# A nanobody interface on the helices of GpW

A helical histidine of the target, the GpW protein from Alphaproteobacteria, lies where the loops and framework of the starting nanobody (VHH) meet. All structures and binding effects described here are computed estimates that only experiments could confirm.

Target sequence: MPTETEKKQARLDQAEQALHDLLTGEQVVRVEYDGDMQEYTRTTEHRLRAYIQELKIDLGLVVKKARSRRVLF

Starting nanobody: QVQLVESGGGLVQAGGSLRLSCAASGFTFSTYLSAWYRQAPGKEREWVAAISSSGRYPRYADSVKGRFTISRDNAKNTVYLQMNSLKPEDTAVYYCNVLDVGESGGLEEYWGQGTQVTVSA

Numbering is sequential along each chain and follows no antibody scheme. The histidine, target H20, initially contacts binder L33, Y37, W47 and R59. The binder's CDR2 loop follows the same helix past target D13, E16, Q17 and D21, while CDR3 reaches target L23 and a second helix bearing R49, I52, Q53 and K56.

## CDR2 and the far side of CDR3

The predicted result for R56S/S104D is a neutral change. In CDR2, binder R56 only brushes target E6, Q9, A10 and D13, and serine retains a faint contact with D13. Binder position 104 in CDR3 grazes target Q53 as either residue. Both positions appear peripheral here, and the starting design is retained.

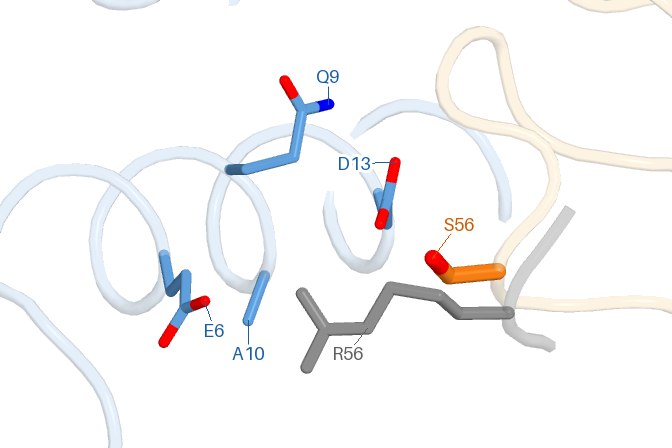
Binder R56S near target E6, Q9, A10 and D13, with the old side chain gray, the new one orange and target residues blue. These views use one predicted model apiece and draw its polar contacts as dashes; only those that persist from model to model count as bonds in the text.

If S54D/Y57I is applied to the starting design, predicted binding falls sharply. Binder S54 originally hydrogen-bonds to target D13, and Y57 rests against the same residue. The variant cannot be placed reliably, so its contacts are unknown. An aspartate beside D13 could cause charge repulsion, although losing the aromatic ring may also matter.

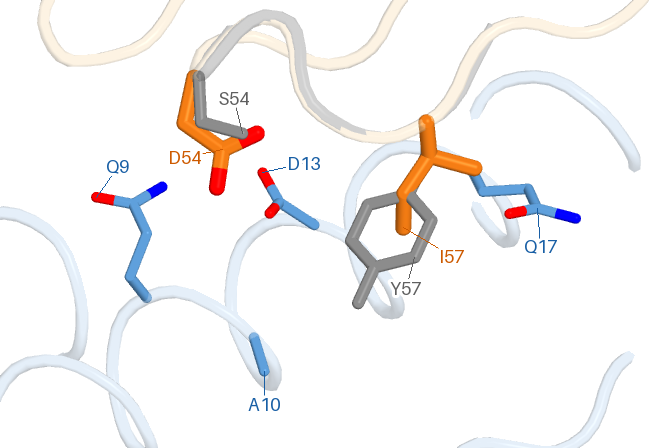
Binder S54D/Y57I laid onto the earlier design's pose, with target Q9, A10, D13 and Q17.

Modelling S54A/L107Y suggests much poorer binding to the target. Alanine removes the hydroxyl that bonds to target D13, while tyrosine enlarges a CDR3 side chain seated against target L23 and R49. No dependable structure emerges, and either mutation could be responsible.

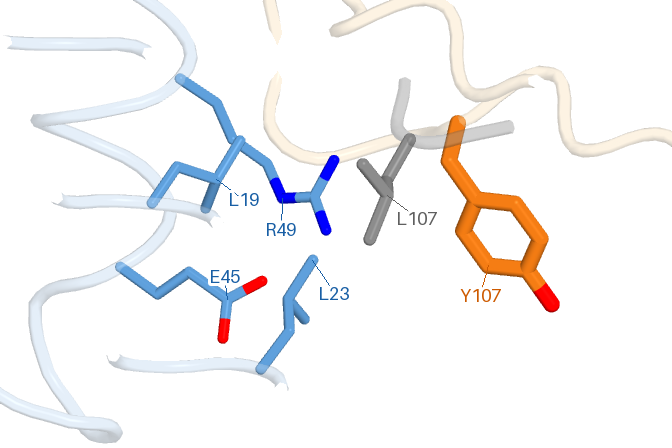
Binder L107Y beside target L19, L23, E45 and R49.

## CDR1 and the base of CDR3

With L33I/D100Q, the predicted interaction is reinforced. Binder I33 in CDR1 keeps leucine's contacts with target E16 and H20, and Q100 in CDR3 replaces a salt bridge to target K56 with a hydrogen bond. Binder W47 gains contact with target T24, as does binder A50 with H20. A closer fit along the helix may explain the gain, and both mutations are carried forward.

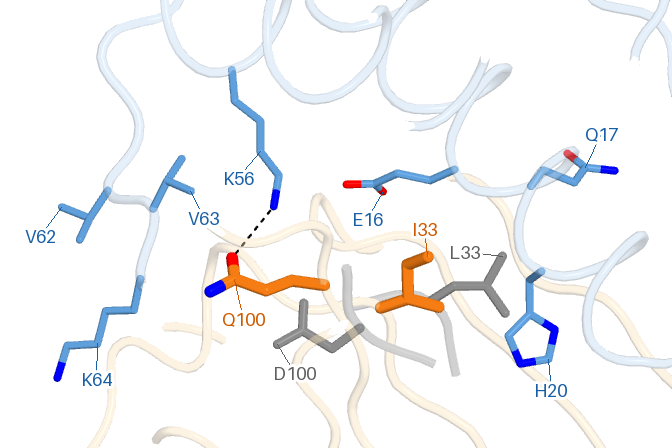
Binder L33I/D100Q with target residues including E16, H20 and K56.

The computed result for I33P/Q100T is a large setback from the best design so far. The variant has no reliable binding geometry. Proline removes a backbone NH and may distort the segment facing target E16 and H20, while threonine may be too short to reach target K56 as glutamine does.

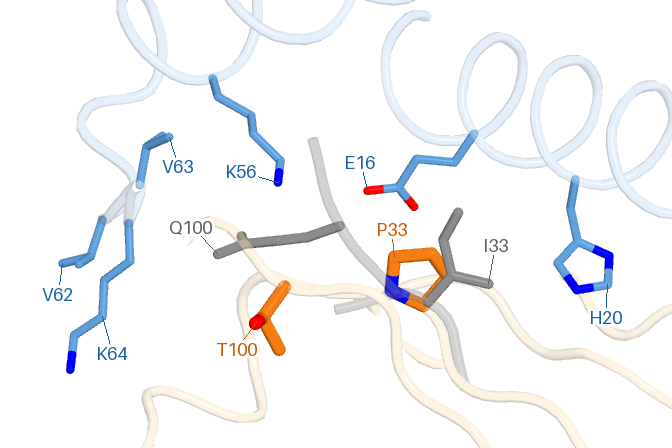
Binder I33P/Q100T laid onto the earlier design's pose, near target E16, H20 and K56.

## CDR2 along the acidic helix

When S52T/R59H is applied, binding is expected to rise. Binder T52 preserves the hydrogen bond and packing with target D13 while adding a methyl group. Binder H59 still lies against target Q17 but exchanges a salt bridge to D21 for a hydrogen bond. Binder I33 and Y37 lose interactions with target H20, so the contacts do not readily explain the gain. Both mutations are kept.

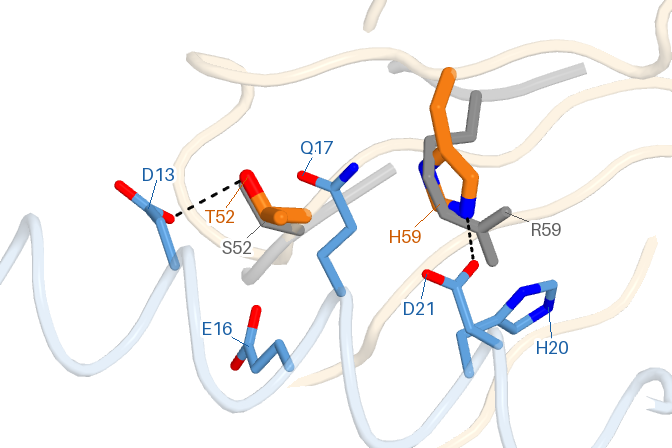
Binder S52T/R59H with target D13, E16, Q17, H20 and D21.

Evaluating Y57K/E109R predicts better binding to the target. Binder K57 maintains contact with target D13 and adds packing and a hydrogen bond to Q17. In CDR3, R109 skims target L23, where glutamate had no steady contact, and the bond from binder Y37 to target H20 returns. Added positive charge plausibly suits this acidic helix, and the pair joins the best design so far.

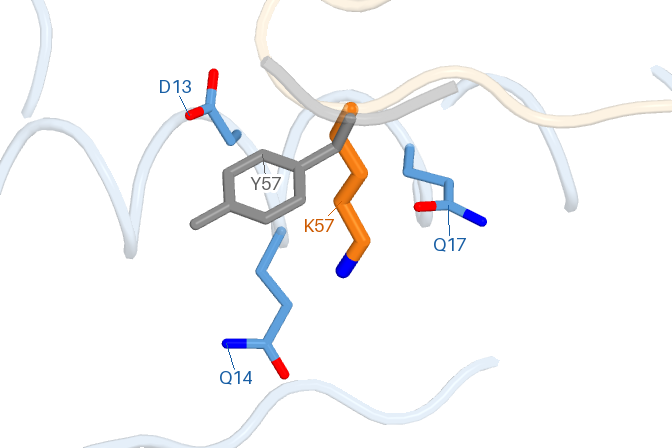
Binder Y57K beside target D13, Q14 and Q17.

## The CDR3 backbone and accompanying CDR2 sites

Owing to L99P/G102S, the modelled interaction is severely undermined. Binder L99 has only glancing contact with target H20 and L23, and the G102 backbone bonds to target Q53. The variant yields no trustworthy placement. Both mutations restrict backbone freedom, which may keep CDR3 from adopting its bound shape.

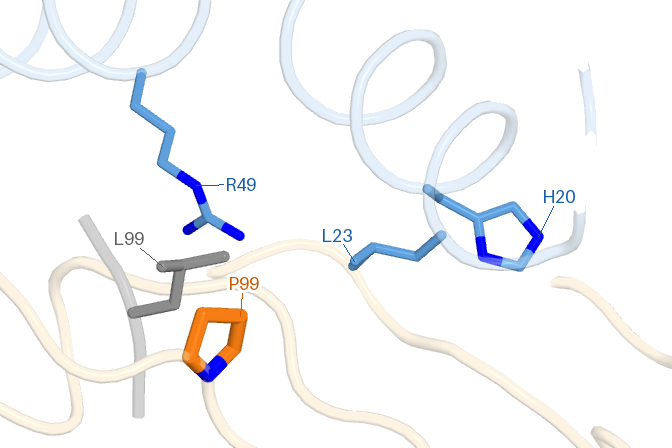
Binder L99P near target H20, L23 and R49.

For R56S/G102K, the prediction is a setback. In the best design so far, binder R56 lies against target Q9 and D13 and forms a salt bridge with D13, whereas serine offers only a hydrogen bond. Binder K102 loses glycine's backbone bond to target Q53, and hydrogen bonds from binder Y37, T52 and E103 also disappear. R56S was tolerated earlier, but the arginine was then less engaged, so G102K cannot take sole blame.

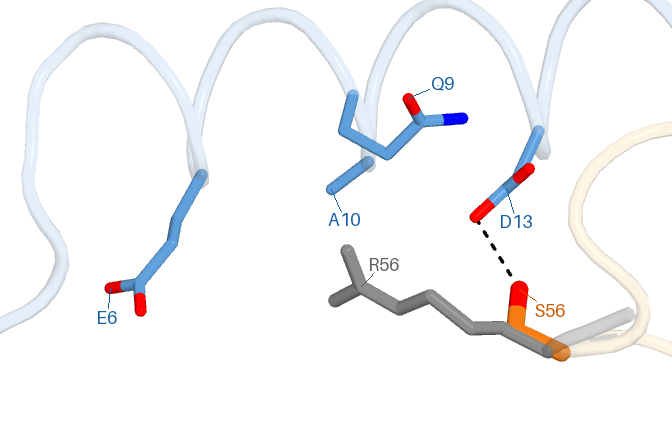
Binder R56S with target E6, Q9, A10 and D13.

If L99H/L107W is introduced, computed binding drops steeply. Binder H99 remains as marginal to target H20 and L23 as leucine, while W107 adds target L19 to the existing L23 and R49 contacts. Binder T31 gains contact with target V62, but the backbone bonds from binder V101 and G102 to target K56 and Q53 are lost, as is the Y37 bond to H20. The bulky indole may displace the loop.

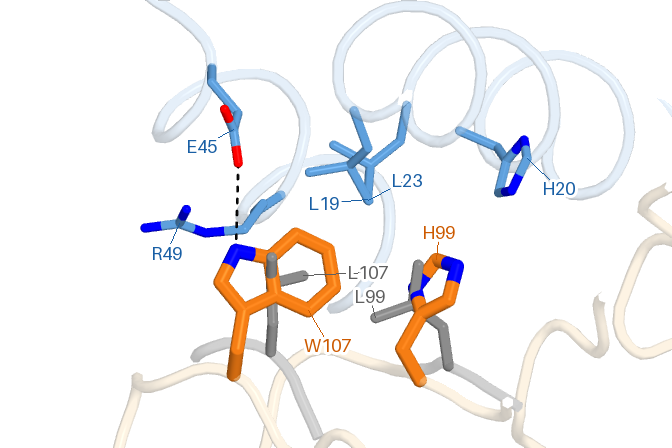
Binder L99H/L107W with target L19, H20, L23, E45 and R49.

Modelling G102L/G105K points to poorer binding. Binder K105 preserves the backbone bond to target R49, but L102 merely grazes Q53, and neighbouring V101 loses its bond to target K56. This pattern suggests that a side chain at position 102 disturbs the loop, although its effect is not isolated.

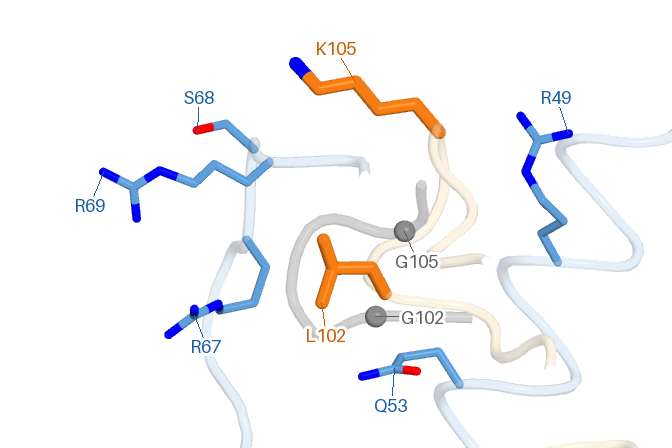
Binder G102L/G105K near target R49, Q53, R67, S68 and R69.

With H59K/L107F, the predicted interaction is weakened. Binder K59 forms a salt bridge with target D21, and F107 extends its packing to target L19. However, binder K57 loses its hydrogen bond to target Q17, and V101 and G102 lose their backbone bonds to the second helix. The new contacts apparently fail to offset these losses.

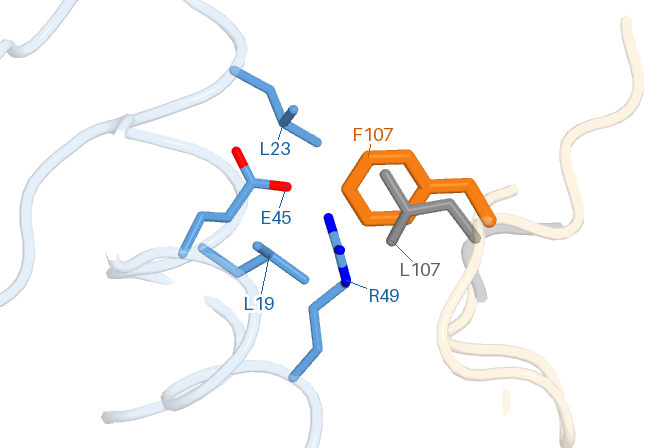
Binder L107F beside target L19, L23, E45 and R49.

The computed outcome for S54T/E103G is essentially neutral. Binder T54 retains the hydrogen bond to target D13, consistent with a preference for a hydroxyl here. Binder G103 keeps the backbone bond to target Q53 and adds one to the target K65 backbone, suggesting that the glutamate side chain is dispensable. Binder R56 gains a bond to target Q9, while G102 loses its bond to Q53. Neither mutation is carried forward.

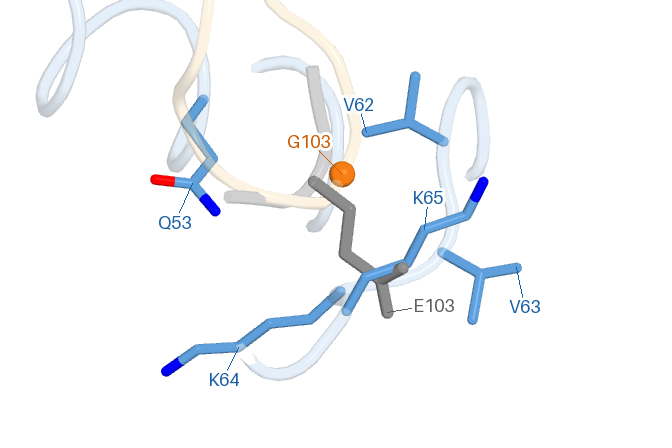
Binder E103G with target Q53 and V62 through K65.

## Loop contacts across both helices

If the binder receives H59Q/V101Q, binding is predicted to fall substantially. Binder V101 normally nestles against target R49 and I52, and H59 bonds to target D21. No credible complex is obtained for the variant. A longer, polar residue may fit the valine's niche poorly, and glutamine may not reproduce the histidine's geometry.

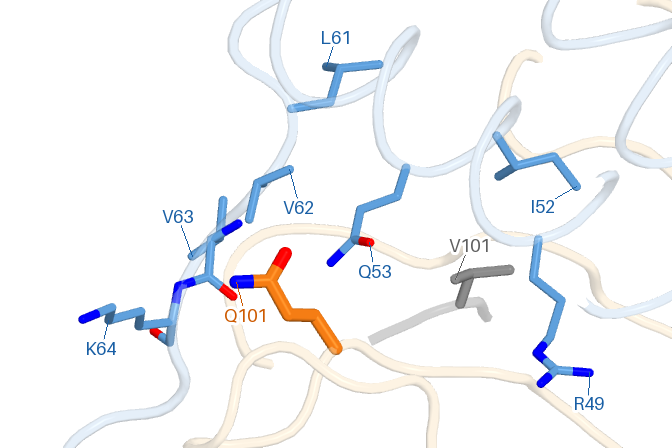
Binder V101Q laid onto the earlier design's pose, near target R49, I52, Q53 and L61.

Calculations on S53N/K57N suggest far poorer binding. Binder S53 bonds to target E16 through both backbone and side chain, while K57 spans target D13 and Q17. The variant's position is too uncertain to assign contacts. Asparagine may crowd the first site and lack the reach and charge suited to the second.

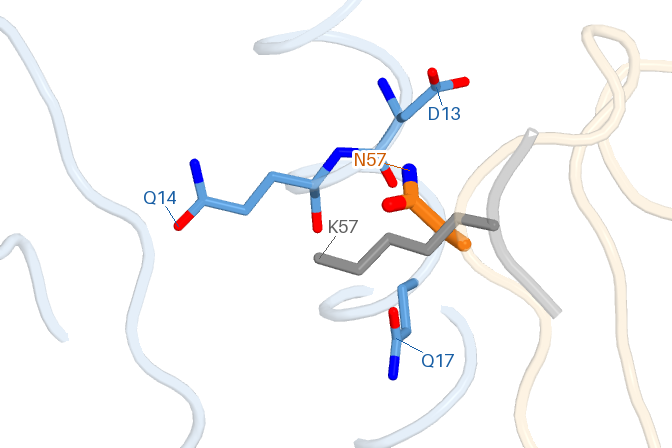
Binder K57N laid onto the earlier design's pose, with target D13, Q14 and Q17.

Due to T31P/E103M, the modelled interaction is greatly weakened. The backbone bond from binder T31 in CDR1 to target K56 gives way to a faint contact. Binder M103 likewise loses the bond to target Q53, only brushing it and V63, and the nanobody shifts on the target. Proline may reshape CDR1, though methionine could also contribute.

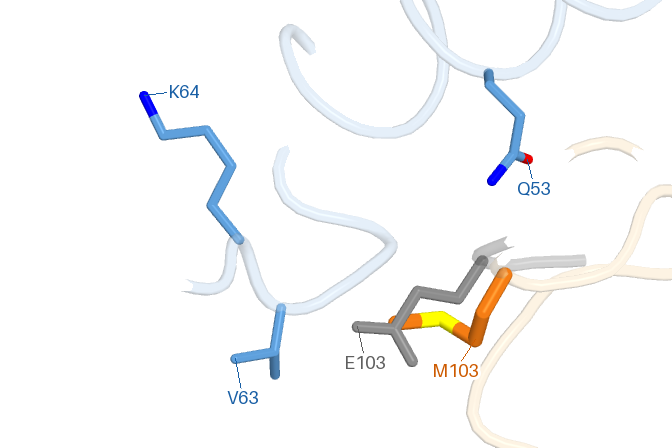
Binder E103M near target Q53, V63 and K64.

## The whole interface

The best design overall carries L33I/S52T/Y57K/R59H/D100Q/E109R. It is predicted to bind far better than the starting nanobody, with moderate confidence in the modelled interface.

Final sequence: QVQLVESGGGLVQAGGSLRLSCAASGFTFSTYISAWYRQAPGKEREWVAAITSSGRKPHYADSVKGRFTISRDNAKNTVYLQMNSLKPEDTAVYYCNVLQVGESGGLERYWGQGTQVTVSA

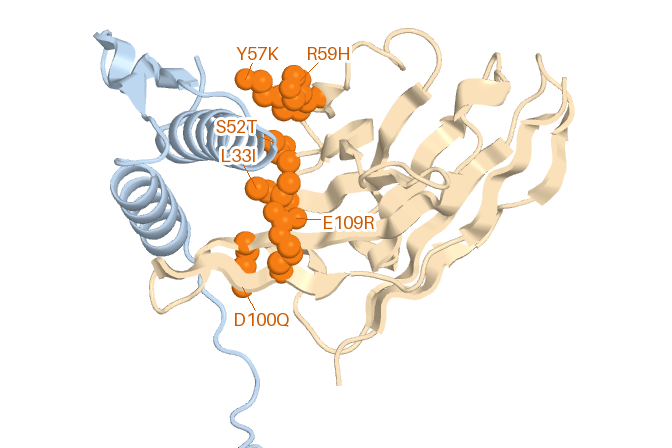
The final complex, with the target pale blue, the binder pale orange and side chains that differ from the start as orange spheres.

Because mutations come in pairs, preferences at single positions remain inferences. Along the acidic helix, the predictions favor small hydroxyl side chains at binder positions 52 to 54 for target D13 and E16. They also favor long, basic residues at 56 and 57 near target D13 and Q17, and histidine at 59 for D21. Binder I33 lies against target E16, while Y37, W47 and A50 surround H20.

Toward the second helix, the predictions favor a neutral polar Q100 for target K56, with compact aliphatic V101 and L107 against target I52, R49 and L23. Much of this surface is held through the binder backbone at positions 31, 101 to 103 and 105, and glycine appears preferable at 102. The changes to avoid are those found in variants with poorer predicted binding: proline at 31, 33 or 99, loss of the hydroxyl at 53 or 54, a polar residue at 101, a side chain at 102, and an aromatic ring at 107.